# A nanobody against a NUDIX domain protein from Halocatena marina

A tryptophan on a strand near the C-terminus is the landmark of this site on the NUDIX domain-containing protein from Halocatena marina. An arginine lies just before it, and a serine, a proline and a run of lysines follow. The binder is a 113-residue nanobody. All structures and binding effects described here come from computation rather than experiment.

Target sequence: MGKNACPTCTVHIFHVPCPCAGVAVRKEATVLLIQRASPPYQGTWALPGGVIEYGESPDEAATRELREESNLTVSPTDLTLTSTRGWNDEVDDPYDVSTVRVCFGVSRVQTTGEPKAGADVQAVRFWSPKKSKRSYNRVS

Starting nanobody: EVQLVESGGGVVQPGGSLRLSCVASRITIEDLMLAWYRQTPGNQRDWLATIDSDGDTEYADSVKGRFTVSRDNAKNTVYLQMNSLRPEDTALYYCRDEDDGYWGQGTLVTVSS

Modelled complex:
């Protein structure tokens, strides 16, 4: 899987995963999570993040989503890459979406603003996630 | 693979109480962040309560003061104590591993007069 030629125009069509980026903002041993306000997975807690738009680098997408969803601002150059992960949605998803997720980390003190729920978010809060994880690449 | 199994659902009268259990296997819950959700037919799963790895909790407004999430790490179990139950609390109740996204199979609660 991955590419097919158009039968009428020679243009290659690629079947690719959806690119996503997110950022773990750390405050001591806690991490900022946002609570999704909309389907799918309404009410679940996840890292701030979303789809990388055309023309964005992953760090630019991560900082844009952080600001939109949580009101926190940080320079993309202050982010540290923490993990990359491929993910397939569950079989019952009518859209059958595959994603690639690029996750960054940053300290709360490197950010500016006060956490506040924004676009498509019903709450933001620092939580203590799974202690045994070495990276905070949480997605719902 | 991680498995979460809910139990304790049943039929109860309005104003009654019920305690749900969620037992985990192949993972130790003591360092997990876990949550309870419920679902009625034709609707999305609604978040109810979360308990993080340090024991801090948060509740949806619809259940705050009536429901209590707790954990017993020695039994590898998370509980949802539901008091002052109402007919609108009738639903399938699920626990979820919020760290890794695993769901249980659900336990049915019916509140009817």
């Amino acid at each position: 899987m991955g590419k097919n030629a158009c039968p009428t125009c020679t243009v290659h069509i690629f079947h690719v995963p959806c690119p996503c980026a997110g950022v773990a903002v750390r405050k001591e041993a806690t991490v900022l999570l946002i609570q999704r306000a909309s389907p799918p997975y309404q009410g679940t807690w996840a890292l701030p993040g979303g789809v990388i738009e055309y023309g964005e680098s992953p760090d630019e997408a991560a900082t844009r989503e952080l600001r939109e969803e949580s009101n926190l601002t940080v320079s993309p150059t202050d982010l540290t890459l923490t993990s990359t992960r491929g993910w397939n949605d569950e079989v019952d998803d009518p859209y059958d979406v595959s994603t690639v997720r690029v996750c960054f980390g940053v300290s709360r003190v490197q950010t500016t603003g006060e956490p506040k729920a924004g676009a498509d978010v019903q709450a933001v809060r620092f939580w203590s996630p799974k202690k045994s994880k070495r990276s905070y690449n949480r997605v719902s | 693979e991680v498995q979460l199994v809910e139990s304790g659902g049943g039929v109860v009268q309005p104003g009654g109480s019920l305690r749900l259990s969620c037992v985990a296997s192949r993972i130790t819950i003591e360092d997990l962040m876990l949550a309870w959700y419920r679902q009625t037919p034709g609707n999305q799963r609604d978040w109810l309560a979360t308990i993080d790895s340090d024991g801090d909790t948060e509740y949806a407004d619809s259940v705050k003061g009536r429901f209590t999430v707790s954990r017993d790490n020695a039994k590898n179990t998370v509980y949802l104590q539901m008091n002052s139950l109402r007919p609108e609390d009738t639903a399938l109740y699920y626990c979820r591993d919020e760290d890794d996204g695993y769901w249980g199979q659900g336990t049915l609660v019916t509140v009817s007069s």

Numbering is sequential along each chain and follows no antibody scheme. In the starting model, the binder's Met33 in CDR1 rests on target Leu33 and Trp127, while CDR2 runs along the target from Arg125 to Pro129. The binder's Asp99 and Asp100 in CDR3 face target Lys130 and Lys133, and its framework residues Tyr37, Gln44 and Trp47 extend the footprint. Each mutant is made from, and compared with, the best design so far, which I call the reference.

## Ser53 to Asp

Evaluated for its effect on binding, Ser53 to Asp is predicted to be strongly unfavorable. The binder's serine pairs backbone to backbone with target Ser128, hydrogen-bonds to the main chain of Ser128 and Pro129, and leans on Lys131. The mutant has no reliable pose. Aspartate cannot donate a hydrogen bond as a hydroxyl does, and probably puts its charge against backbone carbonyls.

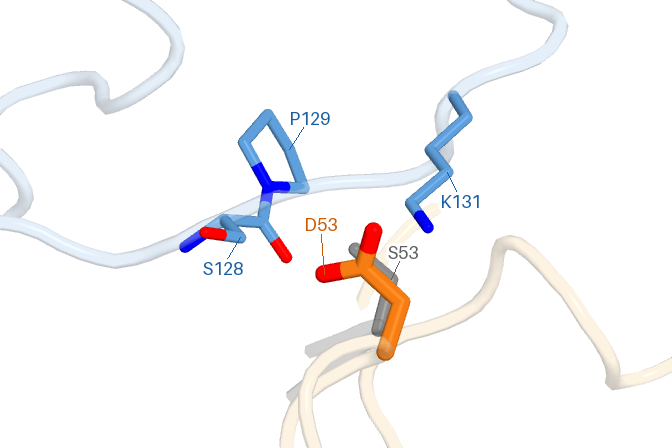
Ser53 to Asp, overlaid on the reference pose near target Ser128, Pro129 and Lys131, with the old side chain gray, the new one orange and target residues blue. In every panel, a dashed line is a polar contact in that particular model; only those that persist from model to model count as bonds in the text.

## Met33 to Tyr

With Met33 to Tyr, the binder is predicted to hold the target far less firmly. Methionine packs against target Leu33 and Trp127, whereas tyrosine yields no dependable docking. I suspect a flexible chain can follow this hydrophobic surface where a broad, rigid ring cannot.

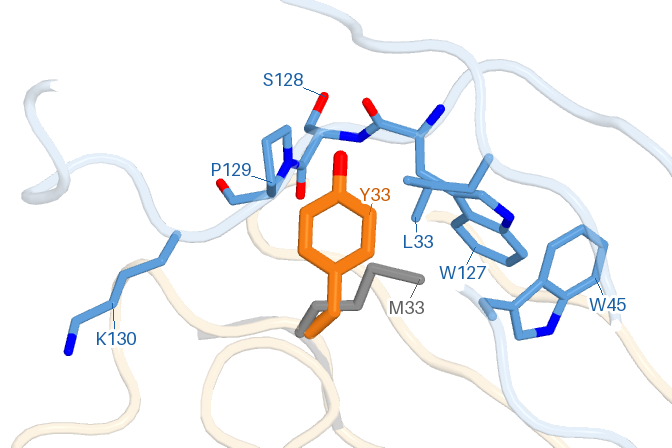
Met33 to Tyr, overlaid on the reference pose near target Leu33, Trp45 and Trp127.

## Asp54 to Ser and Gly101 to Glu

Asp54 to Ser together with Gly101 to Glu leaves the predicted hold tighter, and this mutant becomes the reference. Serine keeps the aspartate's hydrogen bond to target Ser128, though not its packing. Glutamate, where glycine had no steady contact, forms a salt bridge with the target's own Arg101 and packs against Arg138. Elsewhere, the binder's Arg96 comes close to the like charge of Arg138, and its Tyr37 leaves target Thr44. The salt bridge is a tempting explanation, but neither replacement is tested alone.

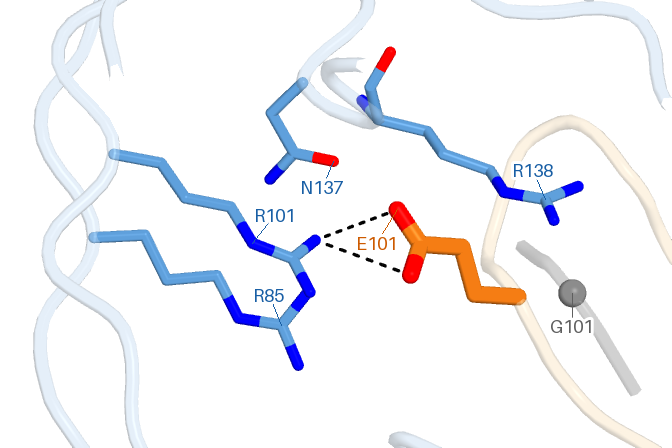
Gly101 to Glu, with target Arg85, Arg101, Asn137 and Arg138.

## Asp100 to Tyr

Carrying Asp100 to Tyr, the binder is impaired in predicted binding. The salt bridge to target Lys130 gives way to simple packing against that lysine, and the binder's Ser53 and Asp99 both lose contact with target Pro129. In this pose, a ring seems a poor exchange for a complementary charge.

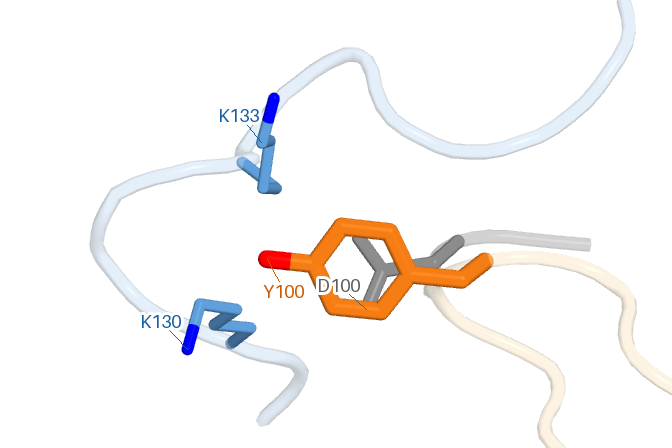
Asp100 to Tyr, with target Lys130 and Lys133.

## Asp52 to Asn and Asp99 to Trp

The model suggests that Asp52 to Asn with Asp99 to Trp leaves affinity much lower. In the reference, Asp52 packs against target Trp127 and Ser128 and hydrogen-bonds to the Ser128 backbone. Asp99 lies against target Pro129, Lys130 and Tyr136, bonding to the Lys130 backbone. The mutant finds no convincing placement. A weaker acceptor at 52 or the bulk of an indole at 99 could each be responsible.

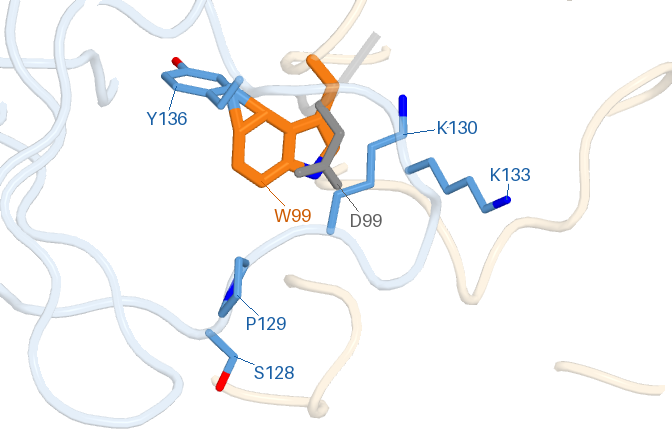
Asp99 to Trp, with target Pro129, Lys130, Lys133 and Tyr136.

## Arg96 to Pro

For Arg96 to Pro, the computed verdict on binding is strongly unfavorable. The binder's arginine packs against target Arg138 despite their like charges, so removing it might look helpful, yet the mutant has no trustworthy pose. Proline lacks a backbone NH and restricts the chain, which may distort the base of CDR3.

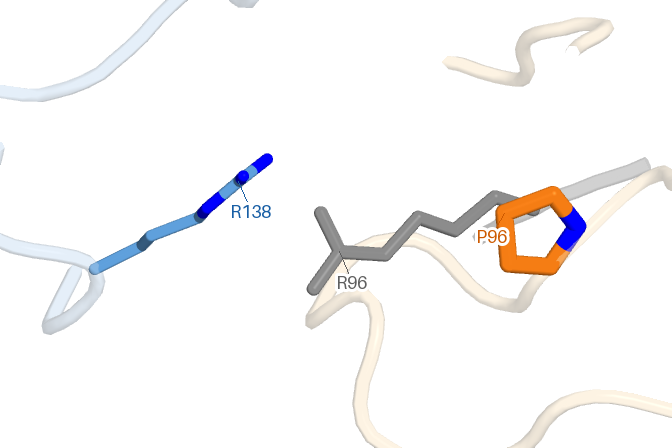
Arg96 to Pro, overlaid on the reference pose beside target Arg138.

## Asp56 to Arg and Asp99 to His

With Asp56 to Arg and Asp99 to His, the modelled grip is far weaker. Asp56 only grazes target Arg125 and Trp127, while Asp99 has its backbone bond to Lys130, and no clear binding geometry emerges once both are replaced. Removing two acids and adding an arginine plausibly suits this basic surface badly, although the two effects cannot be separated.

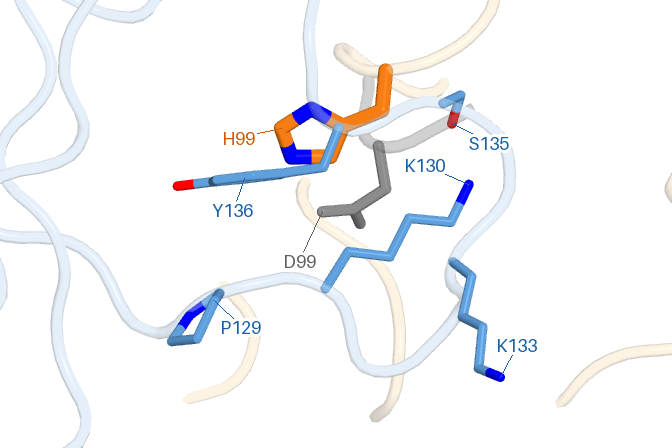
Asp99 to His, with target Pro129, Lys130, Lys133 and Tyr136.

## Asp52 to Glu and Asp56 to Asn

Asp52 to Glu paired with Asp56 to Asn leaves the predicted hold much looser, with no well-defined pose. Glutamate keeps the charge but adds a methylene, which could push the carboxylate past the backbone of target Ser128. Since Asp56 makes so little contact, I lean toward position 52 as the cause, but this mutant does not isolate it.

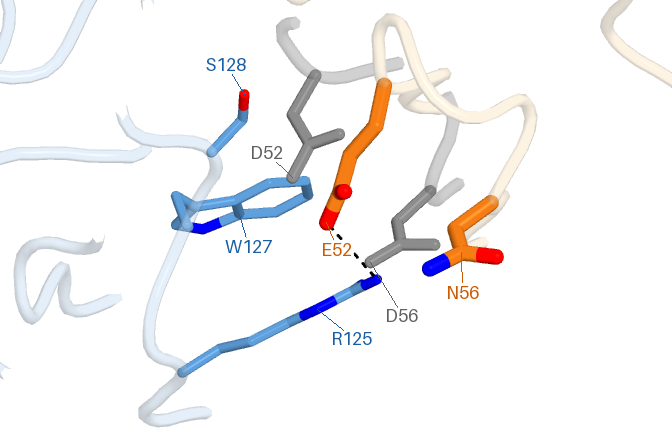
Asp52 to Glu and Asp56 to Asn, with target Arg125, Trp127 and Ser128.

## Met33 to Tyr on the current reference

Carrying Met33 to Tyr, now alongside Ser54 and Glu101, the binder is severely impaired in predicted binding. Methionine's packing on target Leu33 and Trp127 again gives way to an uncertain pose. The same result in two backgrounds supports the idea that tyrosine fits this spot poorly.

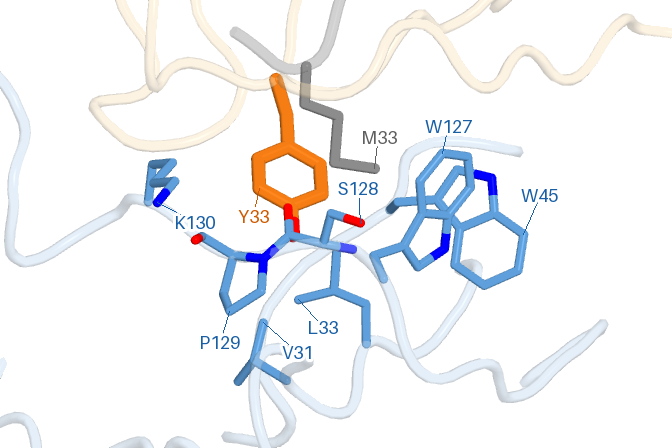
Met33 to Tyr, with target Leu33, Trp45, Trp127 and Pro129.

## Ser54 to Pro and Asp100 to Gln

According to the model, Ser54 to Pro with Asp100 to Gln leaves affinity far lower. The replacements remove the hydroxyl that bonds to target Ser128 and the charge that pairs with Lys130, and the mutant cannot be placed with confidence. Either loss could matter, as could proline's constraint on the CDR2 turn.

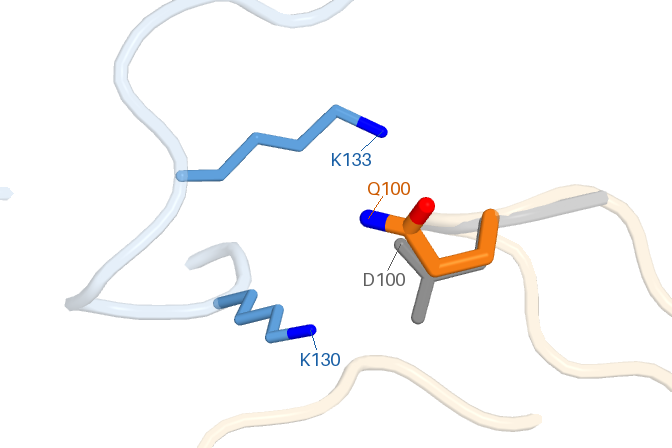
Asp100 to Gln, overlaid on the reference pose near target Lys130 and Lys133.

## Ser54 to Pro and Asp99 to Met

The prediction for Ser54 to Pro combined with Asp99 to Met is strongly unfavorable. Proline packs against target Ser128 without the serine's hydrogen bond. Methionine keeps contact with target Pro129 and Tyr136 and gains a bond from its backbone to Arg138, but loses the one to Lys130.

The binder's Tyr37 regains target Thr44, and Ser53 takes up packing on Lys130 as Leu32 gives it up. However, Ser53 loses its side-chain bonds to the backbone of target Ser128 and Pro129. That hints at proline disturbing its neighbor, though proline is never tested alone.

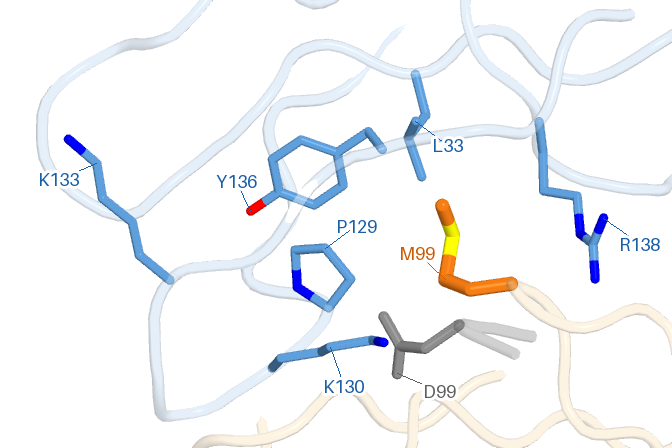
Asp99 to Met, with target Pro129, Lys130, Tyr136 and Arg138.

## Glu58 to Ala and Asp99 to Asn

With Glu58 to Ala and Asp99 to Asn, the binder is expected to hold the target more firmly, and both replacements are carried forward. Alanine still packs against target Trp127 but gives up the salt bridge to Arg125. Asparagine loses the bond to the Lys130 backbone and merely brushes target Pro129, Tyr136 and nearby residues. The binder's Leu32, Ser53 and Ser54 also lose contacts with target Lys130, Pro129 and Ser128, respectively. The contacts do not explain this gain, but the Arg125 salt bridge is evidently dispensable here.

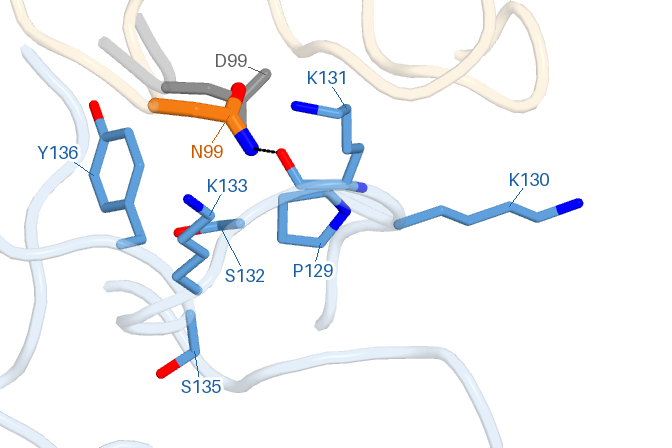
Asp99 to Asn, with target Pro129, Lys130, Lys131 and Tyr136.

## Asp31 to Glu and Asp56 to Ile

Asp31 to Glu with Asp56 to Ile leaves the computed hold far looser. Asp31 packs against target Lys130 and Lys131, whereas glutamate keeps only Lys130. Isoleucine, like the aspartate before it, hardly reaches target Arg125 and Trp127. The binder's Ser54 recovers its bond to target Ser128 and its Trp103 meets Tyr41, while its Trp47 leaves target Trp45. These modest changes do not account for so large a drop.

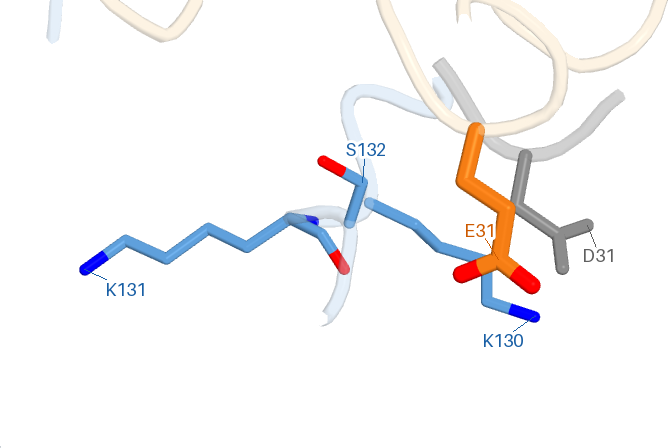
Asp31 to Glu, with target Lys130, Lys131 and Ser132.

## Glu98 to Asn

Carrying Glu98 to Asn, the binder is improved in predicted binding and becomes the new reference. Glutamate packed against target Tyr136. The pose now shifts, and asparagine lies against target Trp45 and hydrogen-bonds to its backbone. The binder's Thr50 also bonds to Trp45, its Tyr37 bonds to the backbone of target Gln42, and its Trp47 moves from Trp45 to Gln35. The salt bridge from the binder's Glu101 to target Arg101 is lost.

This single replacement earns the credit. My reading is that a short, neutral amide, able to donate as well as accept hydrogen bonds, lets the binder settle against the Trp45 strand.

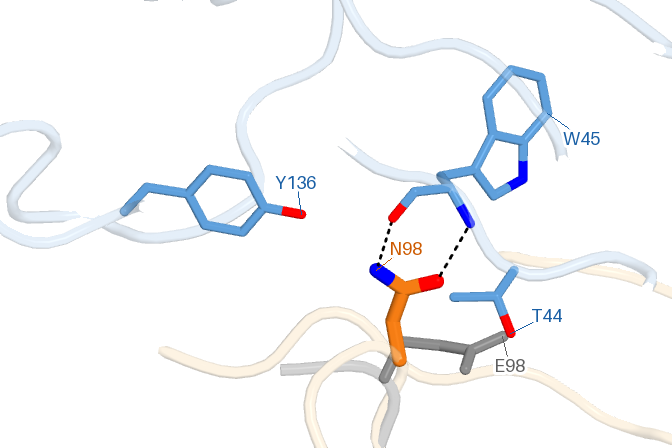
Glu98 to Asn, with the previous binder overlaid on the new pose, near target Thr44, Trp45 and Tyr136.

## Leu34 to Met and Asn99 to Asp

The model suggests that Leu34 to Met with Asn99 to Asp leaves affinity about where it was, so the reference stays. Neither side chain at 34 makes steady contact with the target. In the shifted pose, Asn99 packs against and hydrogen-bonds to target Tyr136, and its backbone bonds to Arg138. Aspartate exchanges these for a salt bridge with target Lys130, while the binder's Ser54 regains its bond to Ser128. The two arrangements appear roughly equivalent.

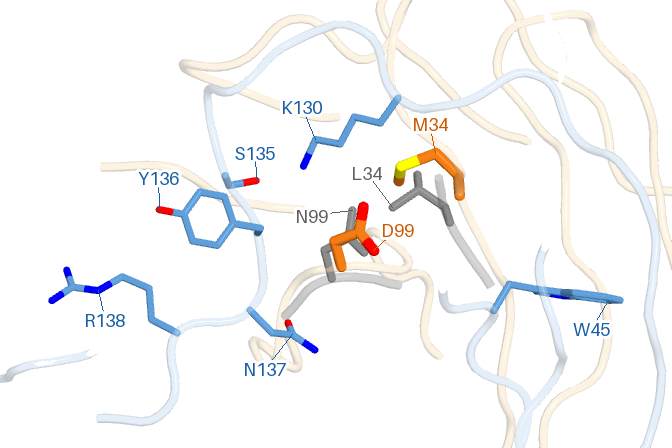
Asn99 to Asp and Leu34 to Met, with target Trp45, Lys130, Tyr136 and Arg138.

## Asp52 to Leu and Asn99 to Gln

Assessed together, Asp52 to Leu and Asn99 to Gln are predicted to be strongly unfavorable, and no credible pose results. Leucine cannot make the aspartate's hydrogen bond to the backbone of target Ser128, and glutamine may be too long to meet Tyr136 as asparagine does. Either could explain the loss.

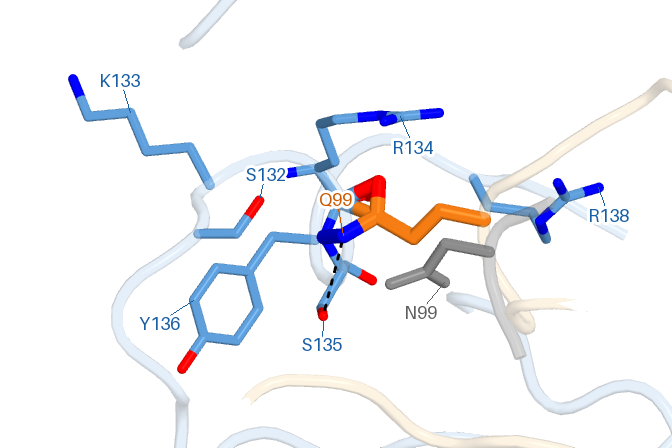
Asn99 to Gln, with target Ser135, Tyr136 and Arg138.

## The final design

The best design is the Glu98 to Asn mutant, which also carries Asp54 to Ser, Glu58 to Ala, Asp99 to Asn and Gly101 to Glu. It is predicted to bind far better than the starting nanobody, with a confidently modelled interface.

Final sequence: EVQLVESGGGVVQPGGSLRLSCVASRITIEDLMLAWYRQTPGNQRDWLATIDSSGDTAYADSVKGRFTVSRDNAKNTVYLQMNSLRPEDTALYYCRDNNDEYWGQGTLVTVSS

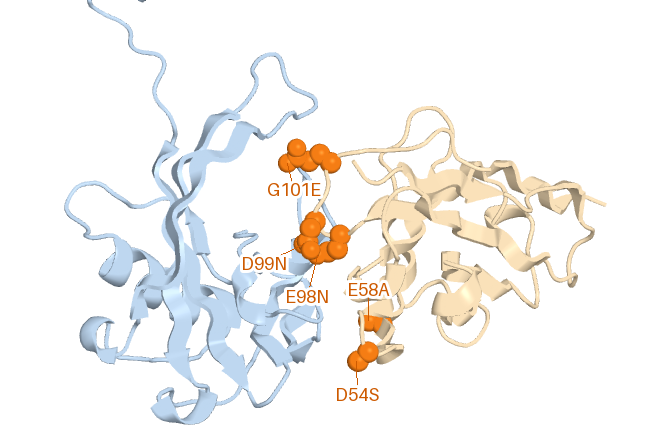
The final complex, with the target pale blue, the binder pale orange and side chains that differ from the start as orange spheres.

## What this target wants

The predictions favor a binder that covers target Trp127 and Trp45 with flexible or small side chains. Met33 touches both tryptophans as well as target Leu33 and Pro129, Thr50 packs on both and bonds to Trp45, and alanine suffices at 58. Beside them, the binder's Asp52 and Ser53 supply short polar groups for the backbone of target Ser128. Every mutant altering either fares far worse in the model, although position 52 is only ever changed alongside another.

In CDR3, the predictions favor asparagine at 98 for the Trp45 backbone, and a short polar residue at 99, either asparagine toward target Tyr136 or aspartate toward Lys130. In the final pose, the binder's Arg96 and Tyr37 bond to target Thr44, and its Glu101 bonds to Tyr41 despite lying near the like charge of Asp89. The binder's Glu30 pairs with target Lys131, but the salt bridges to Arg125 and Arg101 disappear as predicted binding improves, so charge pairing alone is a poor guide.

The predictions argue against tyrosine at 33 or 100, aspartate at 53 and proline at 96. On the weaker evidence of paired replacements, they also discourage proline at 54, larger side chains at 99, and replacing the aspartates at 31 and 56.